# Designing a Nanobody Against a HEAT Repeat Protein

The target is a HEAT repeat domain-containing protein, perhaps one domain of it. HEAT repeats are pairs of helices that stack side by side into an elongated scaffold.

Target sequence: MNGNGNNFSNWEGEAFEEMLFDYLDNGYLENIITFFEHEPEQIKLIPKMLADERLRVKVGAFAIIEELKVKNPVALQEIVPDIIKLLNSKEKNVRGDAAYALEIIGNKEARPALIEALTKEEDPQVKEFIEDALKSIQ

The binder is a nanobody, a single antibody domain that makes contact mainly through its CDR loops.

Starting nanobody sequence: EVQLQESGGGLVQAGGSLRLSCAASGSDFSEKDMGWYRQAPGKQREVVAVIFSGGYPNYVDSVKGRFTISRDNAKNTVYLQMNSLKPEDTAVYYCNVLDYPSGFEGEWGKGTLVTVSS

Computed backbone of the complex, before any changes:
């Protein structure tokens, strides 16, 4: 996606997000990573990708997190608070996605939220994923 | 080079259960993300479930709550437990190494046929 000059403010709103998620669903991961390198504030869309119903979008989000852990770890840490919010989702699969994403990122500041989520969690599989994240984040 | 062999398919009535196995040979199975895919007659092959190397699973909506993907790294095997089967689950099921952006890494095997009768 080529913008005119240096103004990227035209890339916003739900239509833009839908286009980006469709691109990811069609397997254009490298294009999305390149986009985030030029638009680092858009990395805040990754928590929305984790909550998307489409499996390929979710898997792509995890792949992006793994790449950013290497290429831009500072920017990756900025999305930890929004991923922590997903630990409170009504959907158990989203709570599990959040726990696994926090495990990959490895930010120790997520530990208090993971401990709190563990005390409230009733699904045995999600509990196990939260426990795994806590073991990994030391 | 990873070689994959699917098994466990068969004919089952709607509401029934089947357990599929995917035996991997070759190197470094425990470090690979794995997926189960299916192809119904006349349709494109689609991903059904994935399991990351760390054991975290994920599913498409149409099988959530009915299918469970798991792995046994000691046996280099991925499983798909399919419960509450429906006729629309009828397909040839394949496993593969998950790869981006293509969605798979290796060559497809012969798969294992699952037929769900009404």
């Amino acid at each position: 996606m080529n913008g005119n000059g240096n103004n990227f403010s035209n890339w916003e709103g739900e239509a833009f997000e839908e286009m980006l998620f469709d691109y990811l669903d069609n397997g254009y991961l490298e294009n999305i990573i390149t986009f985030f390198e030029h638009e680092p504030e858009q990395i805040k869309l990754i928590p929305k990708m984790l909550a998307d119903e489409r499996l390929r979008v979710k898997v792509g989000a995890f792949a992006i997190i793994e790449e950013l852990k290497v290429k831009n770890p500072v920017a990756l840490q900025e999305i930890v608070p929004d991923i922590i919010k997903l630990l409170n989702s009504k959907e158990k699969n989203v709570r599990g996605d959040a726990a696994y994403a926090l495990e990959i990122i490895g930010n120790k500041e997520a530990r208090p939220a993971l401990i709190e989520a563990l005390t409230k969690e009733e699904d045995p599989q999600v509990k196990e994923f939260i426990e795994d994240a806590l073991k990994s984040i030391q | 080079e990873v070689q994959l062999q699917e098994s466990g398919g068969g004919l089952v009535q709607a509401g029934g259960s089947l357990r599929l196995s995917c035996a991997a040979s070759g190197s470094d199975f425990s470090e690979k993300d794995m997926g189960w895919y299916r192809q119904a007659p006349g349709k494109q092959r689609e991903v059904v479930a994935v399991i990351f190397s760390g054991g975290y699973p994920n599913y498409v909506d149409s099988v959530k709550g009915r299918f469970t993907i798991s792995r046994d790294n000691a046996k280099n095997t991925v499983y798909l437990q399919m419960n509450s089967l429906k006729p629309e689950d009828t397909a040839v099921y394949y496993c593969n190494v998950l790869d981006y952006p293509s969605g798979f890494e290796g060559e497809w095997g012969k798969g294992t046929l699952v037929t769900v009768s009404s």

Residues are numbered sequentially along each chain, not by an antibody scheme. Both chains have a Tyr100, so the text always says whose residue is meant.

The site is mostly helical. Target residues Leu55, Val59, Phe62, Tyr100 and Phe129 offer greasy and aromatic surface, while Asp97, Lys58 and Arg56 add charge. In the starting model, the binder's CDR2 covers most of this: Phe52 lies against Val59, Phe62 and Tyr100, and Tyr56 combines packing with hydrogen bonds around Gly96 and Asp97. In CDR3, the binder's Tyr100 rests on Leu29, Val59 and Ala63. No experiment has tested any of this; structures and outcomes alike are computed.

Each round alters the parent sequence, meaning the best design so far.

## p.Leu98Thr and p.Pro101Arg

Both changes are in CDR3. In the parent sequence, Leu98 lightly touches the target's Val59, and Pro101 just reaches its Gly27. After p.Leu98Thr and p.Pro101Arg, how well is this binder predicted to bind?

Probably less well than before, so the parent sequence stays. The model finds no dependable position for the variant. The old contacts are too slight to explain much, though polar Thr98 may suit apolar Val59 less well than Leu98 does.

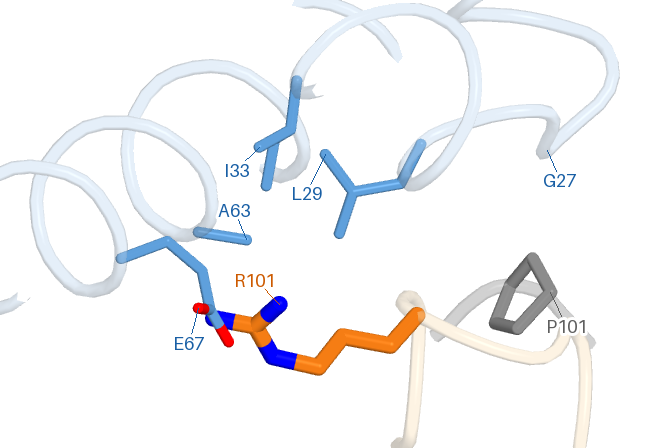
Close-up of p.Pro101Arg laid onto the earlier pose, old side chain gray, new one orange, and the target's Gly27, Leu29, Ile33, Ala63 and Glu67 blue. Dashes in these pictures mark polar contacts in a single prediction; only those that persist from model to model count as bonds in the text.

## p.Gly55Ile and p.Ser102Glu

Gly55, in CDR2, has no steady contact with the target; Ser102, in CDR3, brushes the target's Arg56. Claim: the p.Gly55Ile, p.Ser102Glu variant and the parent sequence bind the target about equally. True or false?

False; the variant is predicted to bind far worse, and it is dropped. Its placement on the target is no longer reliable. The earlier contacts don't account for so large a fall; the bulk of Ile55 where there was only glycine is one possibility.

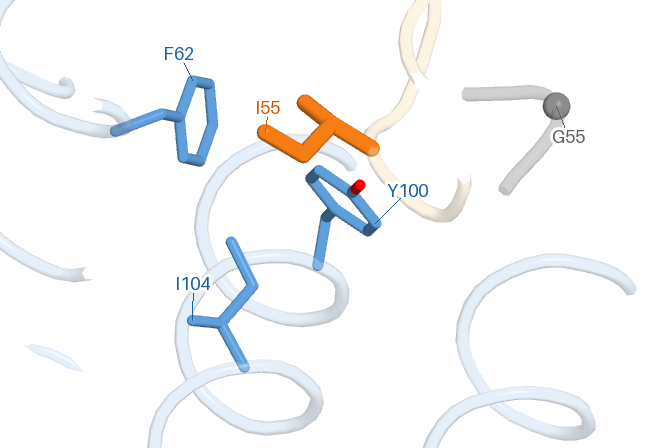
Close-up of p.Gly55Ile laid onto the earlier pose, with the target's Phe62, Tyr100 and Ile104.

## p.Gly54Ser and p.Pro101Ser

Gly54, in CDR2, lightly touches the target's Tyr100, and Pro101, in CDR3, still only grazes Gly27. Suppose a binder at least as good as the parent sequence is needed. Does the p.Gly54Ser, p.Pro101Ser variant clear that bar?

Yes, and it is predicted to surpass it, so both changes carry forward. Ser54 now packs on the target's Tyr100 and hydrogen-bonds to it, while Ser101 touches Gly27 as lightly as proline did. The binder's Asn58 also gains a hydrogen bond to the target's Lys58. The new polar contacts probably help, though the two changes are not separated.

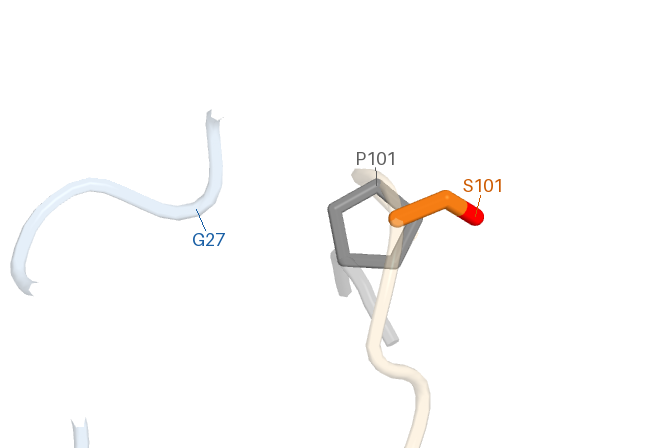
Close-up of p.Pro101Ser, with the target's Gly27.

## p.Ser54Leu and p.Tyr59Gly

Both residues are in CDR2. Ser54 holds its hydrogen bond and packing with the target's Tyr100; Tyr59 lightly touches Leu55 and Lys58. After p.Ser54Leu and p.Tyr59Gly, how well is this binder predicted to bind?

Probably far less well than before; the parent sequence is unchanged. No trustworthy placement emerges. Leucine's side chain cannot hydrogen-bond to Tyr100 as serine's does, which may contribute, but Tyr59 is lost in the same round.

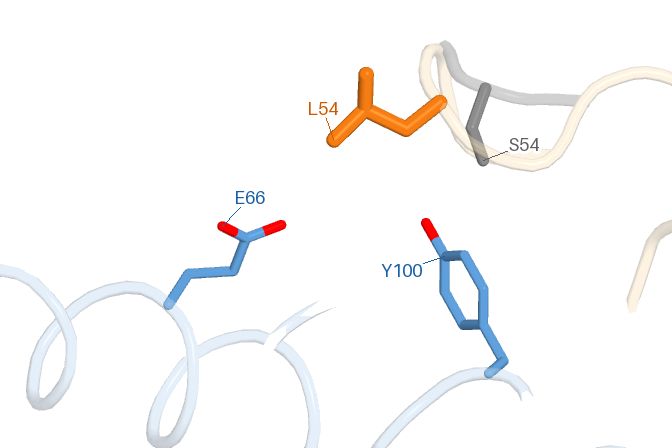
Close-up of p.Ser54Leu laid onto the earlier pose, with the target's Glu66 and Tyr100.

## p.Phe52Leu and p.Leu98Glu

In CDR2, Phe52 packs on the target's Val59, Phe62 and Tyr100. In CDR3, Leu98 touches Val59 lightly. Claim: the p.Phe52Leu, p.Leu98Glu variant and the parent sequence bind the target about equally. True or false?

False; the variant is predicted to bind worse, and it is set aside. Leu52 keeps Phe62 and Tyr100 but not Val59. Glu98 forms a salt bridge with the target's Arg56, yet Asn58 gives up its hydrogen bonds to Lys58 and Asp97, gaining only packing on Val59. One new charge pair may not repay the loss of an aromatic ring and those hydrogen bonds.

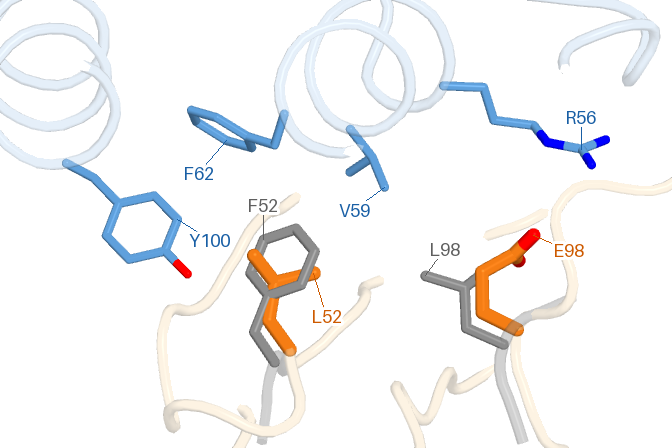
Close-up of p.Phe52Leu and p.Leu98Glu, with the target's Arg56, Val59, Phe62 and Tyr100.

## p.Asn58Phe and p.Asp99Trp

Asn58, in CDR2, packs on the target's Leu55 and hydrogen-bonds to Lys58 and Asp97. Asp99, in CDR3, lightly touches Arg56. Suppose a binder at least as good as the parent sequence is needed. Does the p.Asn58Phe, p.Asp99Trp variant clear that bar?

No, it is predicted to fall far short, and the parent sequence stands. The modelled interface is not dependable. Two large aromatic side chains may be hard to fit where smaller ones sat, but the round cannot say which matters more.

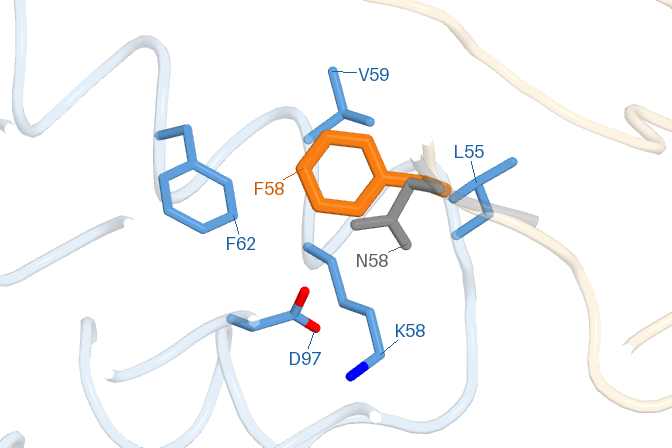
Close-up of p.Asn58Phe, with the target's Leu55, Lys58, Val59, Phe62 and Asp97.

## p.Asn58Arg and p.Leu98Gly

Asn58 again starts with its packing on the target's Leu55 and hydrogen bonds to Lys58 and Asp97, and CDR3's Leu98 with its light touch on Val59. After p.Asn58Arg and p.Leu98Gly, how well is this binder predicted to bind?

Probably far less well than before, so neither change is kept. The model cannot settle where the variant sits. A positive Arg58 near the target's positive Lys58 is a plausible problem, with the loss of Leu98's side chain a possible second one.

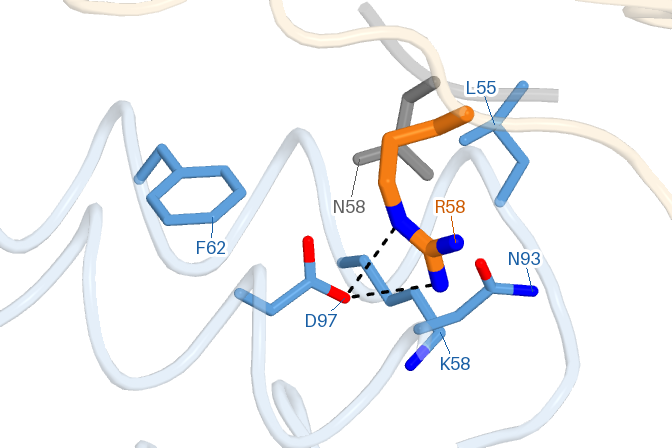
Close-up of p.Asn58Arg, with the target's Leu55, Lys58, Phe62, Asn93 and Asp97.

## p.Tyr56Met and p.Asn58His

Both residues are in CDR2. Tyr56 packs on the target's Phe62, Gly96, Tyr100 and Phe129, and its side chain hydrogen-bonds to the backbone of Gly96 and Asp97 and to Asp97 itself. Asn58 contacts Leu55, Lys58 and Asp97. Claim: the p.Tyr56Met, p.Asn58His variant and the parent sequence bind the target about equally. True or false?

False; the variant is predicted to bind far worse, and the parent sequence remains. Its pose is too uncertain to read contacts from. Methionine is greasy but lacks tyrosine's ring and hydroxyl, a likely part of the loss.

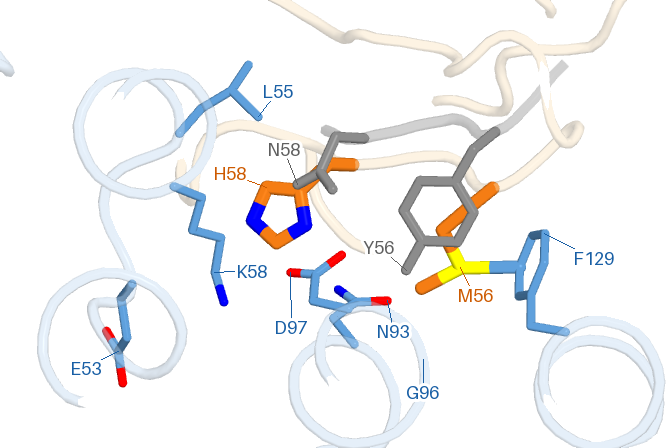
Close-up of p.Tyr56Met and p.Asn58His, with the target's Glu53, Leu55, Lys58, Asn93, Gly96, Asp97 and Phe129.

## p.Phe52Ser and p.Tyr59Trp

CDR2 changes twice here. Phe52 packs on the target's Val59, Phe62 and Tyr100, and Tyr59 touches Leu55 and Lys58 lightly. Suppose a binder at least as good as the parent sequence is needed. Does the p.Phe52Ser, p.Tyr59Trp variant clear that bar?

No, it is predicted to fall far short, and it goes no further. No firm placement results. Small, polar Ser52 offers little to a greasy, aromatic patch, which may explain some of the drop.

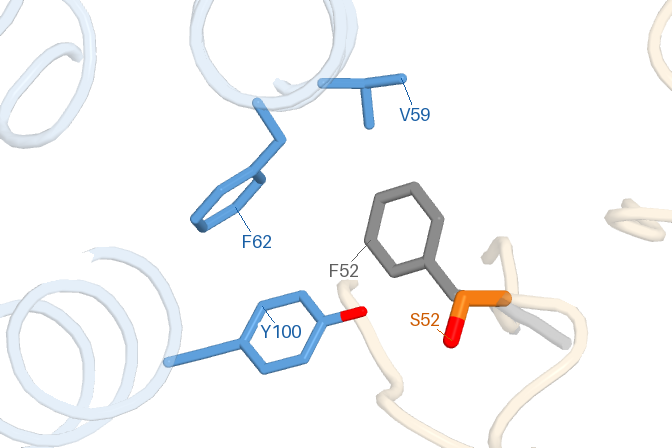
Close-up of p.Phe52Ser laid onto the earlier pose, with the target's Val59, Phe62 and Tyr100.

## p.Phe52Arg and p.Tyr56Val

These two CDR2 residues share the target's Phe62 and Tyr100. Phe52 also packs on Val59; Tyr56 adds Gly96, Phe129 and its hydrogen bonds at Gly96 and Asp97. After p.Phe52Arg and p.Tyr56Val, how well is this binder predicted to bind?

Probably far less well than before, and the parent sequence holds. The variant's position is unresolved. The round puts a charge against apolar surface and removes a hydrogen-bonding ring; either could hurt, and they can't be told apart.

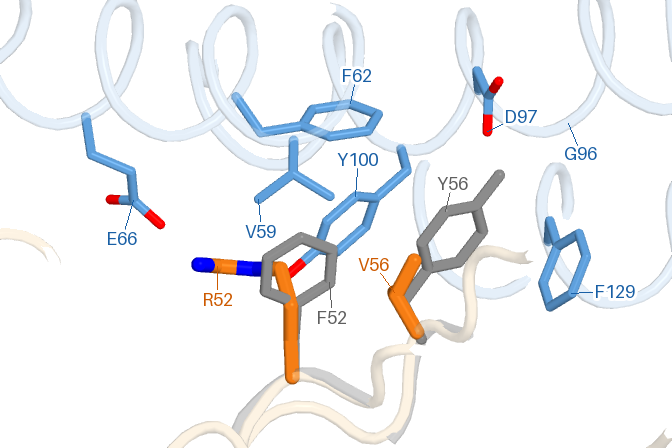
Close-up of p.Phe52Arg and p.Tyr56Val laid onto the earlier pose, with the target's Val59, Phe62, Glu66, Gly96, Asp97, Tyr100 and Phe129.

## p.Tyr56Phe and p.Tyr100Phe

Each change removes only a hydroxyl. In CDR2, Tyr56 both packs and hydrogen-bonds, at the target's Gly96 and Asp97. In CDR3, the binder's Tyr100 packs on Leu29, Val59 and Ala63, with no hydrogen bond seen. Claim: the p.Tyr56Phe, p.Tyr100Phe variant and the parent sequence bind the target about equally. True or false?

False; the variant is predicted to bind far worse, and it is not adopted. The model gives no reliable interface. Phe56 keeps the ring but cannot make tyrosine's side-chain hydrogen bonds, so that hydroxyl probably matters.

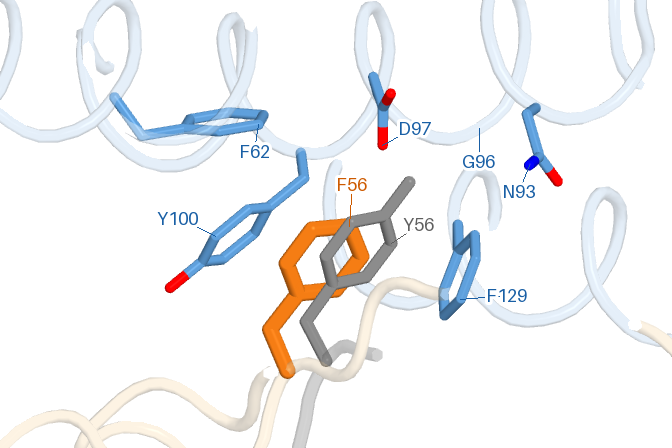
Close-up of p.Tyr56Phe, with the target's Phe62, Asn93, Gly96, Asp97, Tyr100 and Phe129.

## p.Tyr56Pro and p.Tyr100Val

The same two binder tyrosines change, starting from the same contacts: Tyr56 at the target's Phe62, Gly96, Asp97, Tyr100 and Phe129, and the binder's Tyr100 at Leu29, Val59 and Ala63. Suppose a binder at least as good as the parent sequence is needed. Does the p.Tyr56Pro, p.Tyr100Val variant clear that bar?

No, it is predicted to fall far short, leaving the parent sequence in place. Its docking is left in doubt. Proline has neither an aromatic ring nor a side-chain hydrogen-bonding group, a likely handicap at position 56; valine's share is unknown.

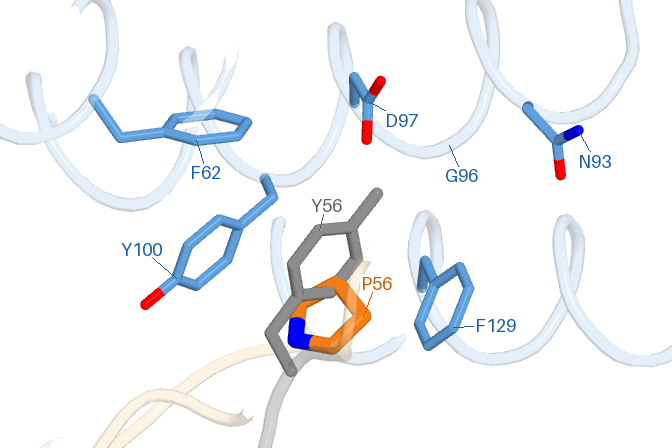
Close-up of p.Tyr56Pro laid onto the earlier pose, with the target's Phe62, Asn93, Gly96, Asp97, Tyr100 and Phe129.

## p.Tyr56Asn and p.Ser101Thr

Tyr56 begins with its full set of packing and hydrogen bonds, while CDR3's Ser101 only grazes the target's Gly27. After p.Tyr56Asn and p.Ser101Thr, how well is this binder predicted to bind?

Probably far less well than before, so the parent sequence persists. Again the pose can't be trusted. Asparagine can hydrogen-bond but is smaller and has no ring, which suggests that polarity alone does not replace tyrosine.

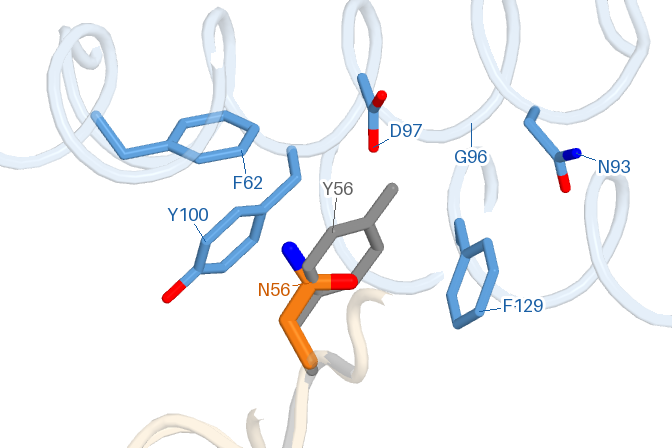
Close-up of p.Tyr56Asn laid onto the earlier pose, with the target's Phe62, Asn93, Gly96, Asp97, Tyr100 and Phe129.

## p.Phe52Tyr and p.Ser101Pro

Phe52, in CDR2, packs on the target's Val59, Phe62 and Tyr100; Ser101, in CDR3, barely reaches Gly27. The second change restores the starting proline. Claim: the p.Phe52Tyr, p.Ser101Pro variant and the parent sequence bind the target about equally. True or false?

False; the variant is predicted to bind better, and it becomes the parent sequence. Tyr52 keeps Phe62 and Tyr100 but leaves Val59, and Pro101 now packs on Leu29. Asn58 loses its hydrogen bond to the target's Lys58, while the binder's Lys64 no longer sits near that like-charged residue. Retaining an aromatic ring at 52 and adding apolar contact at 101 may both help.

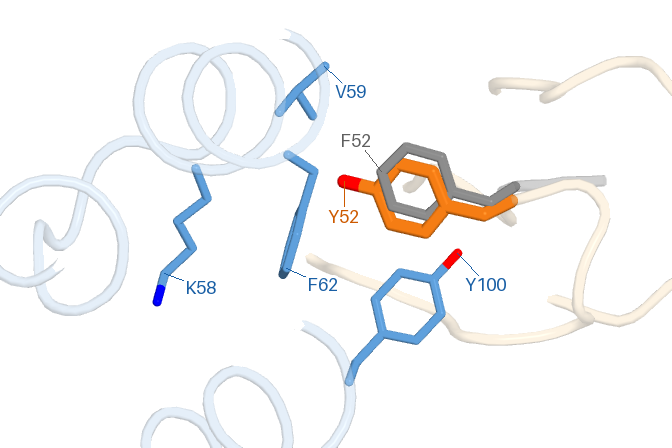
Close-up of p.Phe52Tyr, with the target's Lys58, Val59, Phe62 and Tyr100.

## p.Asn58Leu and p.Tyr100Arg

Asn58, in CDR2, now packs on the target's Leu55 and hydrogen-bonds to Asp97. In CDR3, the binder's Tyr100 packs on Leu29, Val59 and Ala63. Suppose a binder at least as good as the parent sequence is needed. Does the p.Asn58Leu, p.Tyr100Arg variant clear that bar?

Yes, and it is predicted to surpass it; both changes carry forward. Leu58 gives up the hydrogen bond but packs on Leu55, Lys58, Val59 and Phe62. Arg100 keeps only Leu29. The broader greasy contact at 58 probably outweighs what is lost, though arginine's own effect is not isolated.

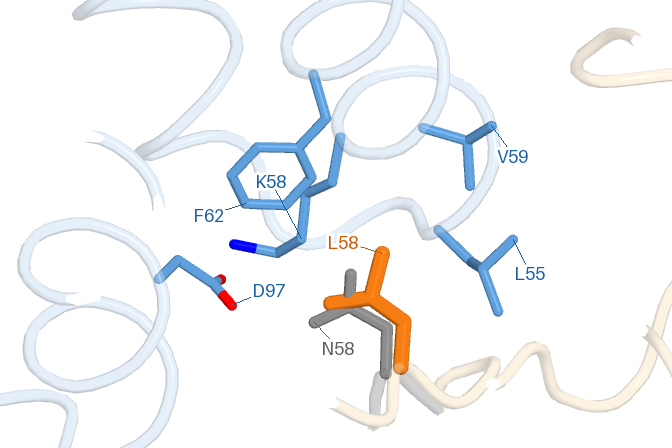
Close-up of p.Asn58Leu, with the target's Leu55, Lys58, Val59, Phe62 and Asp97.

## p.Tyr56Glu and p.Tyr59Gly

Both residues are in CDR2. Tyr56 packs on the target's Phe62, Gly96, Asp97, Tyr100 and Phe129 and keeps its hydrogen bonds; Tyr59 lightly touches Leu55. After p.Tyr56Glu and p.Tyr59Gly, how well is this binder predicted to bind?

Probably far less well than before, and the parent sequence is retained. The model loses a dependable interface. Negative Glu56 would face the target's negative Asp97, a likely source of repulsion, though the loss of Tyr59 may add to it.

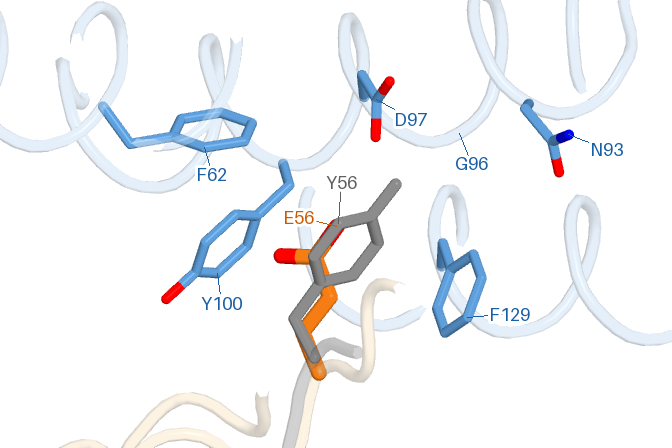
Close-up of p.Tyr56Glu laid onto the earlier pose, with the target's Phe62, Asn93, Gly96, Asp97, Tyr100 and Phe129.

## The Best Design

The best design is the one carrying p.Asn58Leu and p.Tyr100Arg. It differs from the start by those two changes plus p.Gly54Ser and p.Phe52Tyr, and is predicted to bind far better than the starting nanobody.

Final nanobody sequence: EVQLQESGGGLVQAGGSLRLSCAASGSDFSEKDMGWYRQAPGKQREVVAVIYSSGYPLYVDSVKGRFTISRDNAKNTVYLQMNSLKPEDTAVYYCNVLDRPSGFEGEWGKGTLVTVSS

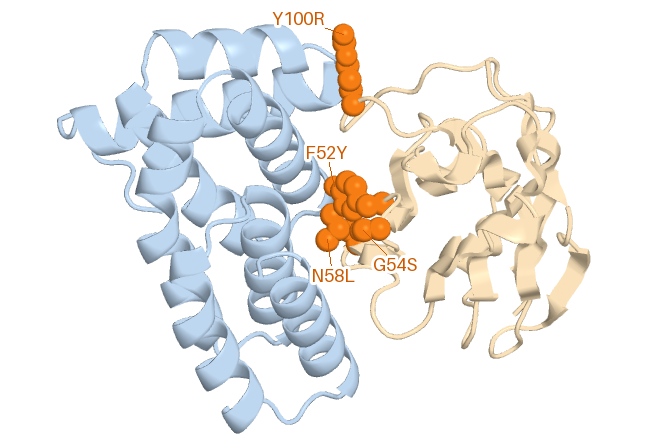
The whole final complex, target pale blue and binder pale orange, with the side chains that differ from the start as orange spheres.

## What This Target Wants From a Binder

The predictions favor a CDR2 that meets the target's greasy, aromatic helices with matching side chains and a few well-placed polar groups. Position 56 looks the most demanding. Tyrosine both packs and hydrogen-bonds there, and every round that replaces it, with Met, Val, Phe, Pro, Asn or Glu, is predicted to do far worse. Each of those rounds also changes a second residue, so the case is strong but not clean.

Position 52 favors an aromatic ring, Tyr or Phe, against the target's Phe62 and Tyr100; Leu, Ser and Arg all appear in weaker variants. Position 54 seems to suit a small polar serine beside the target's Tyr100, and leucine is best avoided. At 58, mid-sized, greasy leucine covers Leu55, Val59 and Phe62; Asn is workable, while Phe, Arg and His fare poorly in combination.

CDR3 is less clear. Arg100 appears in the best design, but its share of the gain is unknown. Pro101 can pack on the target's Leu29. Changes at 98 never accompany a gain, so leaving Leu98 alone is the cautious choice.

Val47 and Val60 pack on the target's Leu55, and Pro57 on Phe129; none of them is varied here, so keeping them is simply prudent. The binder's Asp61 remains near the target's like-charged Glu53, an untested spot that may leave room for improvement.